# Notebook: an antibody Fv against bacterial S-adenosylmethionine decarboxylase

The target is S-adenosylmethionine decarboxylase from bacteria, an enzyme of polyamine synthesis; the chain shown may be one domain of it. The binder is an antibody Fv, a heavy and a light variable domain.

Target sequence: MKKTKNYGKELIVDLHNCDPSTFSRKIIGRYFKELCKLIDMKRCELYWWDDYGLPPEKRQTKPHLKGTSAVQFIMTSNIVIHTLDILKNVYINIFSCKNFDAHKAMNFTKKWFRGNIVNYKVIERK

Starting design: VH: EVQLVQSGPELKKPGASVKVSCKASGYTDPVYLINWVRQAPGQGLEWMGWIFSDKGETTYADDFKGRFVFSLDTSVSTAYLQISSLKAEDTAVYYCERQNSPGNWGQGTLVTVSS VL: DIQVTQSPSSLSASVGDRVTITCITSTDDFDRLNWYQQKPGKVPKLLISGADYLHPGVPSRFSGSGSGTDFTLTISSLQPEDVATYYCLQARFYHDTFGQGTKVEIK

Predicted complex (target, then binder):
Amino acid sequence: MKKTKNYGKELIVDLHNCDPSTFSRKIIGRYFKELCKLIDMKRCELYWWDDYGLPPEKRQTKPHLKGTSAVQFIMTSNIVIHTLDILKNVYINIFSCKNFDAHKAMNFTKKWFRGNIVNYKVIERK
Amino acid sequence: EVQLVQSGPELKKPGASVKVSCKASGYTDPVYLINWVRQAPGQGLEWMGWIFSDKGETTYADDFKGRFVFSLDTSVSTAYLQISSLKAEDTAVYYCERQNSPGNWGQGTLVTVSS
Amino acid sequence: DIQVTQSPSSLSASVGDRVTITCITSTDDFDRLNWYQQKPGKVPKLLISGADYLHPGVPSRFSGSGSGTDFTLTISSLQPEDVATYYCLQARFYHDTFGQGTKVEIK
Repeated sequence: MKKTKNYGKELIVDLHNCDPSTFSRKIIGRYFKELCKLIDMKRCELYWWDDYGLPPEKRQTKPHLKGTSAVQFIMTSNIVIHTLDILKNVYINIFSCKNFDAHKAMNFTKKWFRGNIVNYKVIERK
Repeated sequence: EVQLVQSGPELKKPGASVKVSCKASGYTDPVYLINWVRQAPGQGLEWMGWIFSDKGETTYADDFKGRFVFSLDTSVSTAYLQISSLKAEDTAVYYCERQNSPGNWGQGTLVTVSS
Repeated sequence: DIQVTQSPSSLSASVGDRVTITCITSTDDFDRLNWYQQKPGKVPKLLISGADYLHPGVPSRFSGSGSGTDFTLTISSLQPEDVATYYCLQARFYHDTFGQGTKVEIK
């Protein structure tokens, strides 16, 4: 008999020494598009939290704060990203009730941002 | 500091095999990507493909499907390129490149195939 | 197959000249276009990624521009140490493709 199925799973990936040329809204938006094609997920709304359009005095300057956050909703949950311009770090959560190849998603993410994976985890969601 | 050190030059006859090694040091990441790049004498760079340390996922450029095989031994942090049934046109410098910050190229390995 | 075409294949210029190298790709791949420099007898070095991001330590006389399928590497004032072959690379997940290279020499 097979185990009782979880609700879904979540992939967490932490990348260091990433390529900052990949941290623009344009390139992150394309990442979501191509990632979702790779793992067969249907994209919904995409929302941003960053300094885009802010006057210089309102922008973040501290290394651990200066960056871009975004949430790509998908039909089966969401994908969250946080990039840090000065530290060159990328933090990604991929959560879905629809099954997906977490290892292929992780490898795609590493190659996309040209970073070093320093931590990752696949978490079953009850 | 991080570095990639490749095995020394090889002189082979047509039809033989060769295995080029690429040993990484100073890296701690649990998943890494190694690209292989060929450069024939006086010619440009050719991307051959990549291998991920995670489950050994690979891809090969079309011209390198068949006789060219990438592998990894993660216990010694070493990537390998094996070329079978060597041909004279396989004479080239073979580079490994570990994707991360700039400057992560191995020094190259010259493979010479001649009768 | 994906094609990446550089022009010119070689050029010769004087110190101080502006040098322009072009790279045309057969597909639009999100401006994921990198430029590499390979000096004689040396390993390749990444100069520019994402079409226009200049990596730390690369002289400011280097710049990149373009989008879609048309990209340009510019050296604003050629120096003797810039003698090298320059390659563009279109970076995709399953298939990276180098241009054929542009050899830059000093007259």

Every structure, contact and ranking below is computed: the effect of each substitution is inferred from how a structure prediction model scores the interface, and nothing has been measured. Residues are numbered sequentially along each chain. Each variant is built on the baseline, meaning the best design so far, and replaces it only if it ranks better.

The modelled site on the target is rich in positive charge, with Lys26, Arg30, Lys104, Lys110, Lys111 and Arg114. Among these lie greasy and aromatic residues such as Met106, Phe108, Trp112, Ile117 and Tyr120. A strand, Asn116 to Tyr120, faces the first heavy loop, while the loop around Asn17 to Asp19 lies near the third. In the starting design, heavy Glu57 pairs with target Lys104, light Asp96 pairs with target Lys111, and light Phe93 packs against Asn107, Phe108 and Lys111.

## 1. Heavy E97G

This variant is expected to be a much weaker binder, so the baseline stands. Heavy Glu97, in CDR-H3, has no lasting contact with the target, and the model cannot place Gly97 with confidence. Lost contacts therefore don't explain the result. Glycine is the most flexible residue, so a less settled loop is a plausible cause.

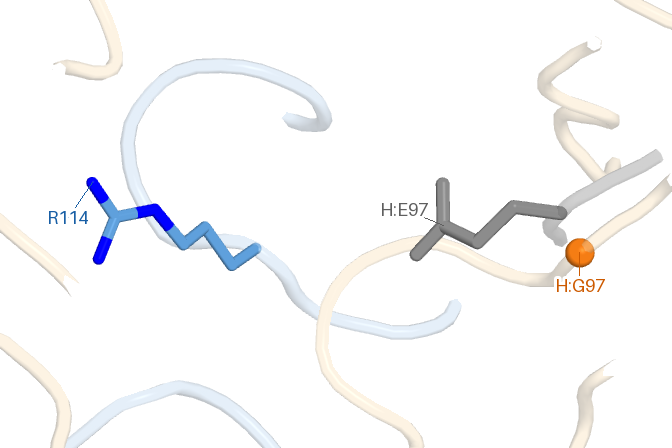
Heavy E97G beside target Arg114, with the old side chain gray, the new one orange and the target's residues blue. Only one of the repeated predictions is pictured each time, with dashes for its possible hydrogen bonds; the description keeps to bonds found in a majority of the models.

## 2. Heavy F52L

The substitution ranks worse, a plain predicted loss, and Phe52 stays. In CDR-H2, heavy Phe52 lies against target Asn107 and Lys110; Leu52 keeps only Asn107. Nearby, heavy Leu33 lets go of Lys111. New hydrogen bonds, from heavy Asp54 to Asn107 and heavy Arg98 to Asn116, don't make up the difference. Leucine is smaller and has no aromatic ring, which probably leaves the lysine less well covered.

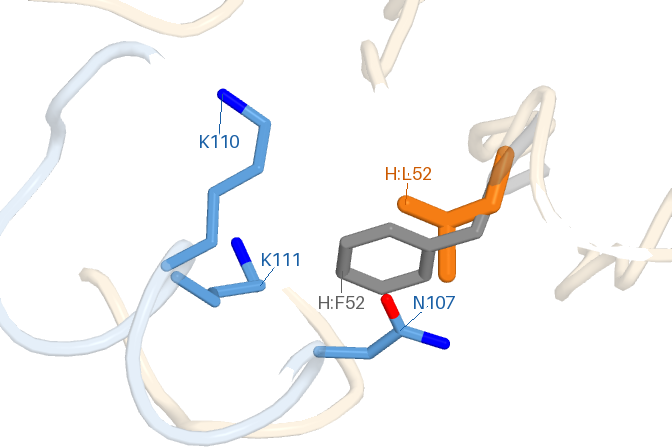
Heavy F52L with target Asn107, Lys110 and Lys111.

## 3. Heavy D54Y + light S49T

Together these substitutions are expected to reduce affinity sharply, and neither is kept. Heavy Asp54, in CDR-H2, hydrogen-bonds to target His103 and packs against it and Met106. Light Ser49, a framework residue, hydrogen-bonds to Asp19 and Ser21. Neither replacement gets a reliable placement. Tyrosine is bulkier than aspartate and lacks its negative charge, a likely handicap beside histidine, but the pair doesn't show which change does the harm.

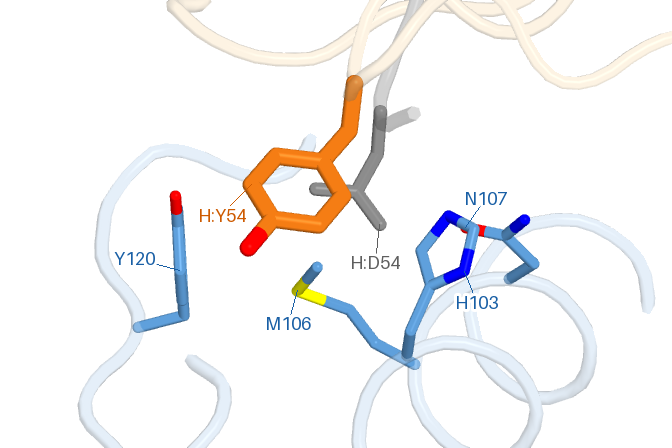
Heavy D54Y with target His103, Met106, Asn107 and Tyr120.

## 4. Heavy L33V + light Y94R

By the score this variant is far inferior, and the baseline is unchanged. Heavy Leu33, in CDR-H1, packs against target Lys111, while light Tyr94, in CDR-L3, only grazes Leu38 and Lys104. The model is unsure where either new side chain goes. Arginine would bring positive charge towards Lys104, which may contribute, though the two effects can't be separated.

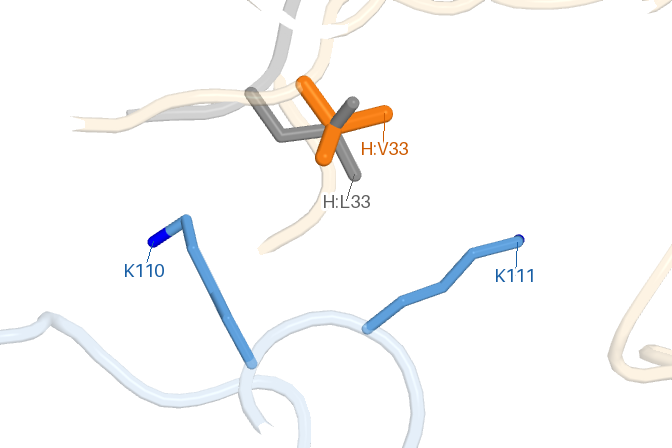
Heavy L33V with target Lys110 and Lys111.

## 5. Light D31S

A predicted gain follows, and Ser31 joins the baseline. Light Asp31, in CDR-L1, forms a salt bridge with target Lys26; Ser31 has no lasting contact at all. Elsewhere, the backbone of heavy Ser101 gains a hydrogen bond with the backbone of Arg114. Losing a salt bridge yet ranking better is a surprise on contacts alone. Charged groups must shed water to pair, so this bridge may have been worth little.

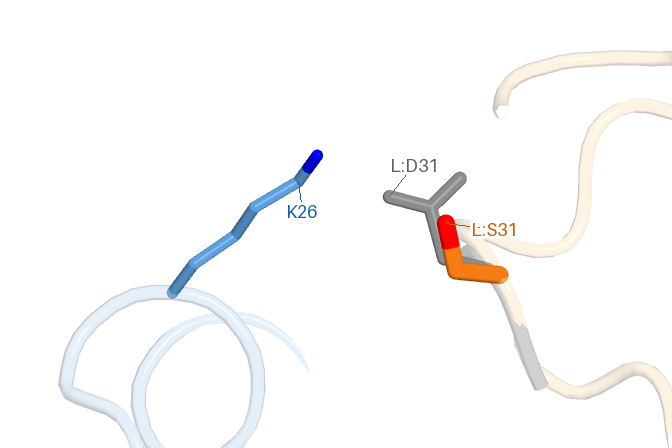
Light D31S with target Lys26.

## 6. Heavy P30A + heavy S101T

This pair is superior by the score, and both substitutions are carried forward. In CDR-H1, heavy Pro30 packs against target Ile117, Val118 and Tyr120. Ala30 touches only Ile117 but adds a backbone-to-backbone hydrogen bond with it. In CDR-H3, Thr101 keeps the serine's packing on Asp19 and its backbone bond with Arg114. It also reaches Cys18, and its side chain hydrogen-bonds to the backbone of Arg114. Proline's ring restricts backbone hydrogen bonding and alanine's side chain does not, which fits the new bond at Ile117. How the gain divides between the two positions is unknown.

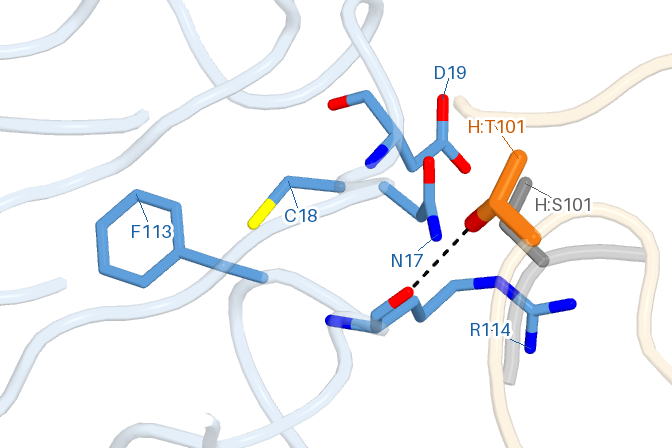
Heavy S101T with target Asn17, Cys18, Asp19, Phe113 and Arg114.

## 7. Heavy Y32K

A large predicted loss results, and Tyr32 remains. Heavy Tyr32, in CDR-H1, sits at the edge of target Lys110 with only slight contact, and the model gives Lys32 no dependable position. Two positive charges so near each other would tend to repel, the likeliest reason for the drop.

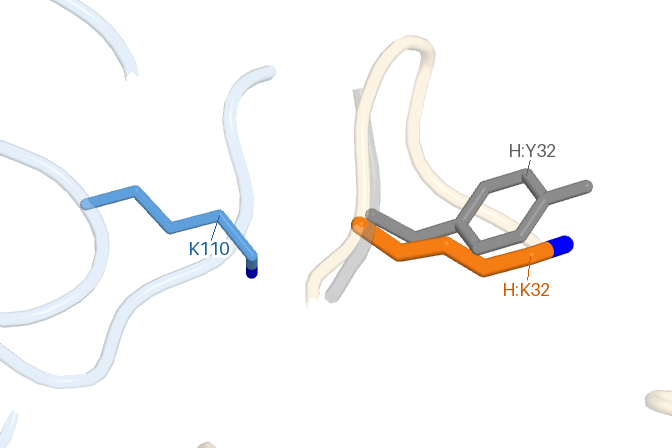
Heavy Y32K with target Lys110.

## 8. Heavy P102N

Predicted affinity is essentially unchanged, so the baseline keeps Pro102. This CDR-H3 proline has no lasting contact with the target, and Asn102 merely brushes Arg114. Its neighbour, heavy Thr101, picks up hydrogen bonds to the backbone of Asn17 and, through its own backbone, to Arg114. The score doesn't reward these, and the contacts don't say why.

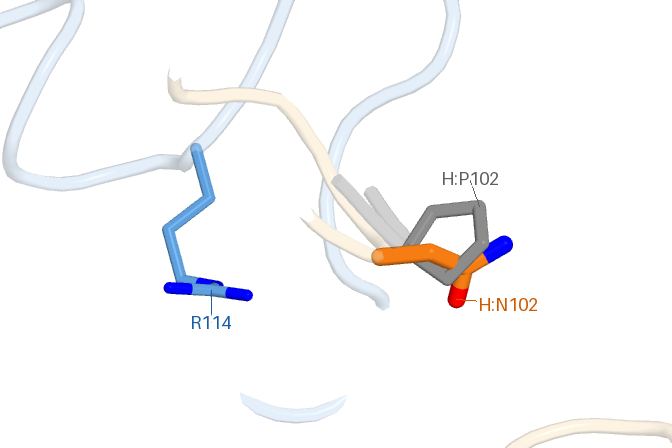
Heavy P102N with target Arg114.

## 9. Heavy F52Y + heavy D54N

The double substitution is expected to be a far weaker binder, and the baseline holds. Before it, heavy Phe52 packs against target Asn107, while heavy Asp54 hydrogen-bonds to His103 and packs against it and Met106. Afterwards neither CDR-H2 side chain is placed with confidence. Asparagine is close to aspartate in size but uncharged, so, as with D54Y, the missing negative charge is a reasonable suspect. Both tests of position 54 include a second substitution, however.

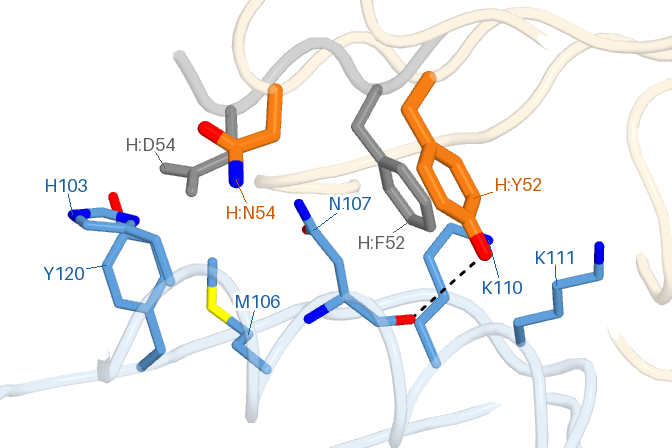
Heavy D54N and F52Y with target His103, Met106, Asn107, Lys110, Lys111 and Tyr120.

## 10. Light A91F

This one ranks better, and Phe91 enters the baseline. Light Ala91, in CDR-L3, has only marginal contact with target Lys111, whereas Phe91 packs against Arg114. Other contacts shift too: heavy Gln99 gains a hydrogen bond to Lys110, and heavy Asp54 gains one to Asn107, while heavy Glu57 loses its own to Asn107. A large aromatic ring can lie against arginine's long side chain in a way alanine's methyl group cannot, which probably underlies the gain.

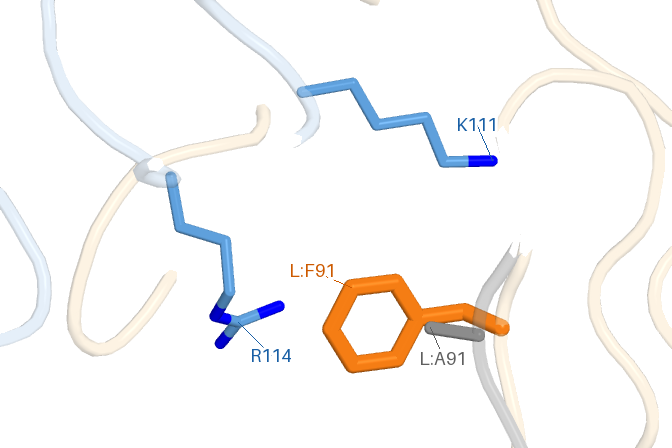
Light A91F with target Lys111 and Arg114.

## 11. Light F30I

No real change is predicted, and Phe30 stays. Light Phe30, in CDR-L1, packs against target Arg30. Ile30 touches more residues, namely Lys26, Ile27, Arg30 and Trp112, yet the ranking barely moves. Both side chains are greasy and sizeable, so the position may accept either.

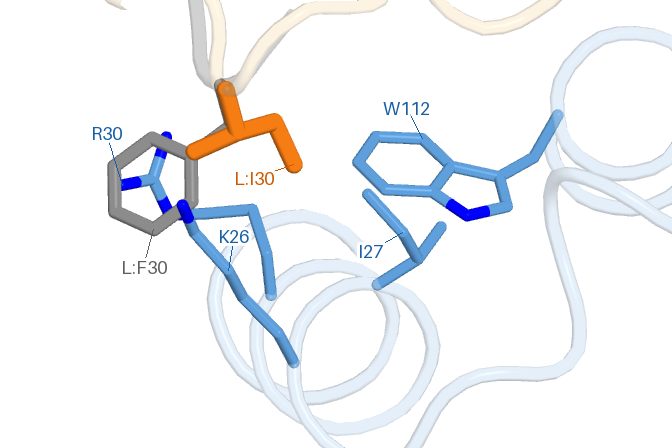
Light F30I with target Lys26, Ile27, Arg30 and Trp112.

## 12. Heavy Q99E

Affinity is expected to fall steeply, and the baseline keeps Gln99. Heavy Gln99, in CDR-H3, hydrogen-bonds to target Lys110 through both backbone and side chain, and packs against Arg114. Glu99 gives all this up for a salt bridge with Lys111. Heavy Asn100 also loses its hydrogen bond and packing at Asn116. One new charge pair apparently doesn't repay the loss of that network.

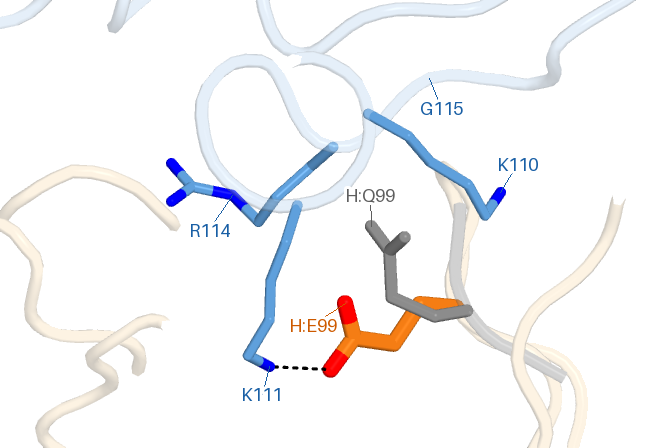
Heavy Q99E with target Lys110, Lys111, Arg114 and Gly115.

## 13. Light G50D

The variant ranks level with the baseline, which keeps Gly50. Light Gly50, in CDR-L2, scarcely meets target Ser21. Asp50 hydrogen-bonds to Ser21, packs against it and Ile27, and forms a salt bridge with Arg114. However, it also sits near Asp19, another negative charge, and heavy Asn100 loses its contacts with Asn116. Gains and costs seem to cancel.

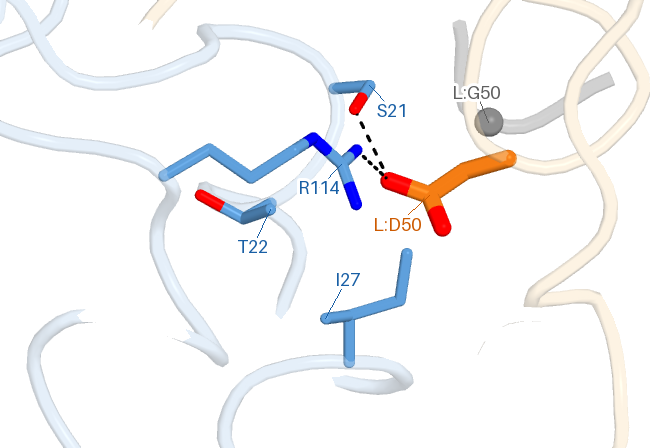
Light G50D with target Ser21, Thr22, Ile27 and Arg114.

## 14. Light N34D + light Y53T

A steep drop is predicted for this pair, and neither substitution is kept. Light Asn34, in CDR-L1, hardly reaches target Arg114, while Asp34 forms a salt bridge with it. In CDR-L2, light Tyr53 packs against Pro20 and Ser21; Thr53 keeps only Ser21. Heavy Gln99 loses both hydrogen bonds to Lys110. Threonine has no ring to cover the proline, which may matter, but the two substitutions are not tested apart.

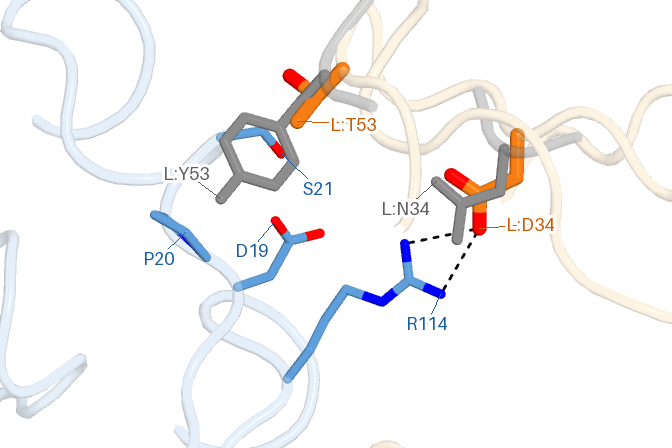
Light Y53T and N34D with target Asp19, Pro20, Ser21 and Arg114.

## 15. Heavy Q99D + heavy T101S

By the score this variant is plainly inferior, and the baseline stands. Asp99 forms a salt bridge with target Lys110 but loses glutamine's hydrogen bonds to that lysine and its packing on Arg114. Ser101 drops the threonine's hydrogen bonds with Asn17 and Arg114, keeping only faint contact with Asn116. As with Q99E, a new salt bridge seems not to offset the contacts lost, though here position 101 may share the blame.

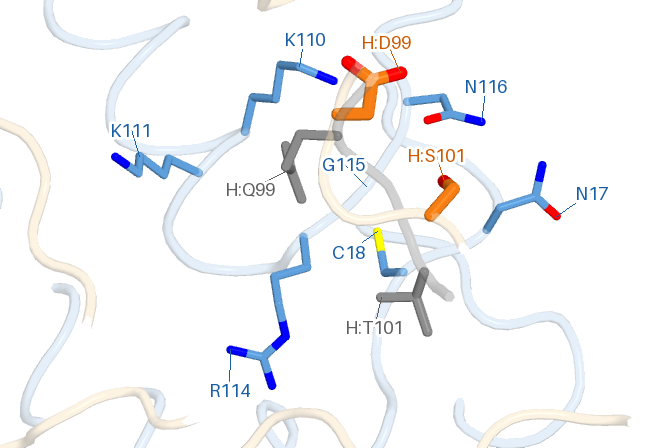
Heavy Q99D and T101S with target Asn17, Cys18, Lys110, Lys111, Arg114, Gly115 and Asn116.

## The best design

The overall best is the baseline from variant 10, carrying heavy P30A, heavy S101T, light D31S and light A91F. It is predicted to bind far better than the starting design, and its modelled interface is confident.

Final design: VH: EVQLVQSGPELKKPGASVKVSCKASGYTDAVYLINWVRQAPGQGLEWMGWIFSDKGETTYADDFKGRFVFSLDTSVSTAYLQISSLKAEDTAVYYCERQNTPGNWGQGTLVTVSS VL: DIQVTQSPSSLSASVGDRVTITCITSTDDFSRLNWYQQKPGKVPKLLISGADYLHPGVPSRFSGSGSGTDFTLTISSLQPEDVATYYCLQFRFYHDTFGQGTKVEIK

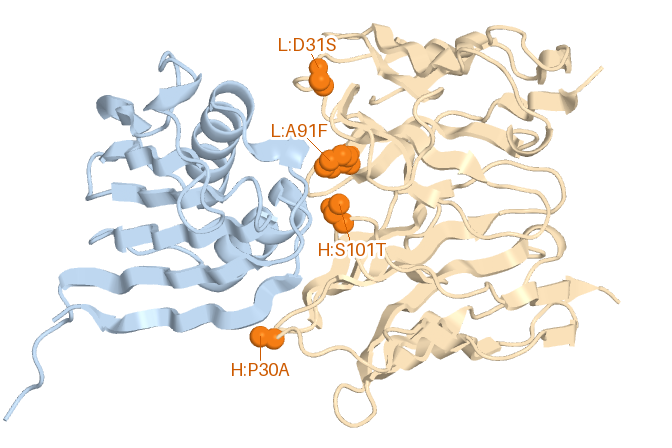
The whole final complex, target pale blue and binder pale orange, with the side chains that differ from the start as orange spheres.

## What this target wants from a binder

The predictions favor a heavy chain that meets the lysine-rich surface with more than charge. Position 52 wants phenylalanine's aromatic bulk, since leucine alone ranks worse. Position 99 wants neutral glutamine: glutamate alone does badly, and aspartate does too, though alongside T101S. Aspartate at 54 looks valuable beside His103, but both tests there were paired. Threonine at 101 is favored over serine in two comparisons, each confounded by another substitution.

On the light chain, a large aromatic at 91 suits Arg114. Position 31 does better with serine than with an acid, despite Lys26 nearby. Tyrosine at 53 probably helps cover Pro20, though that rests on a paired test. Positions 30 and 50 tolerate the changes tried.

The main things to avoid are added positive charge near the lysines, as at heavy 32, and glycine at heavy 97, even though Glu97 itself touches nothing. A new salt bridge is no guarantee of a gain: judge it against the packing and hydrogen bonds it displaces.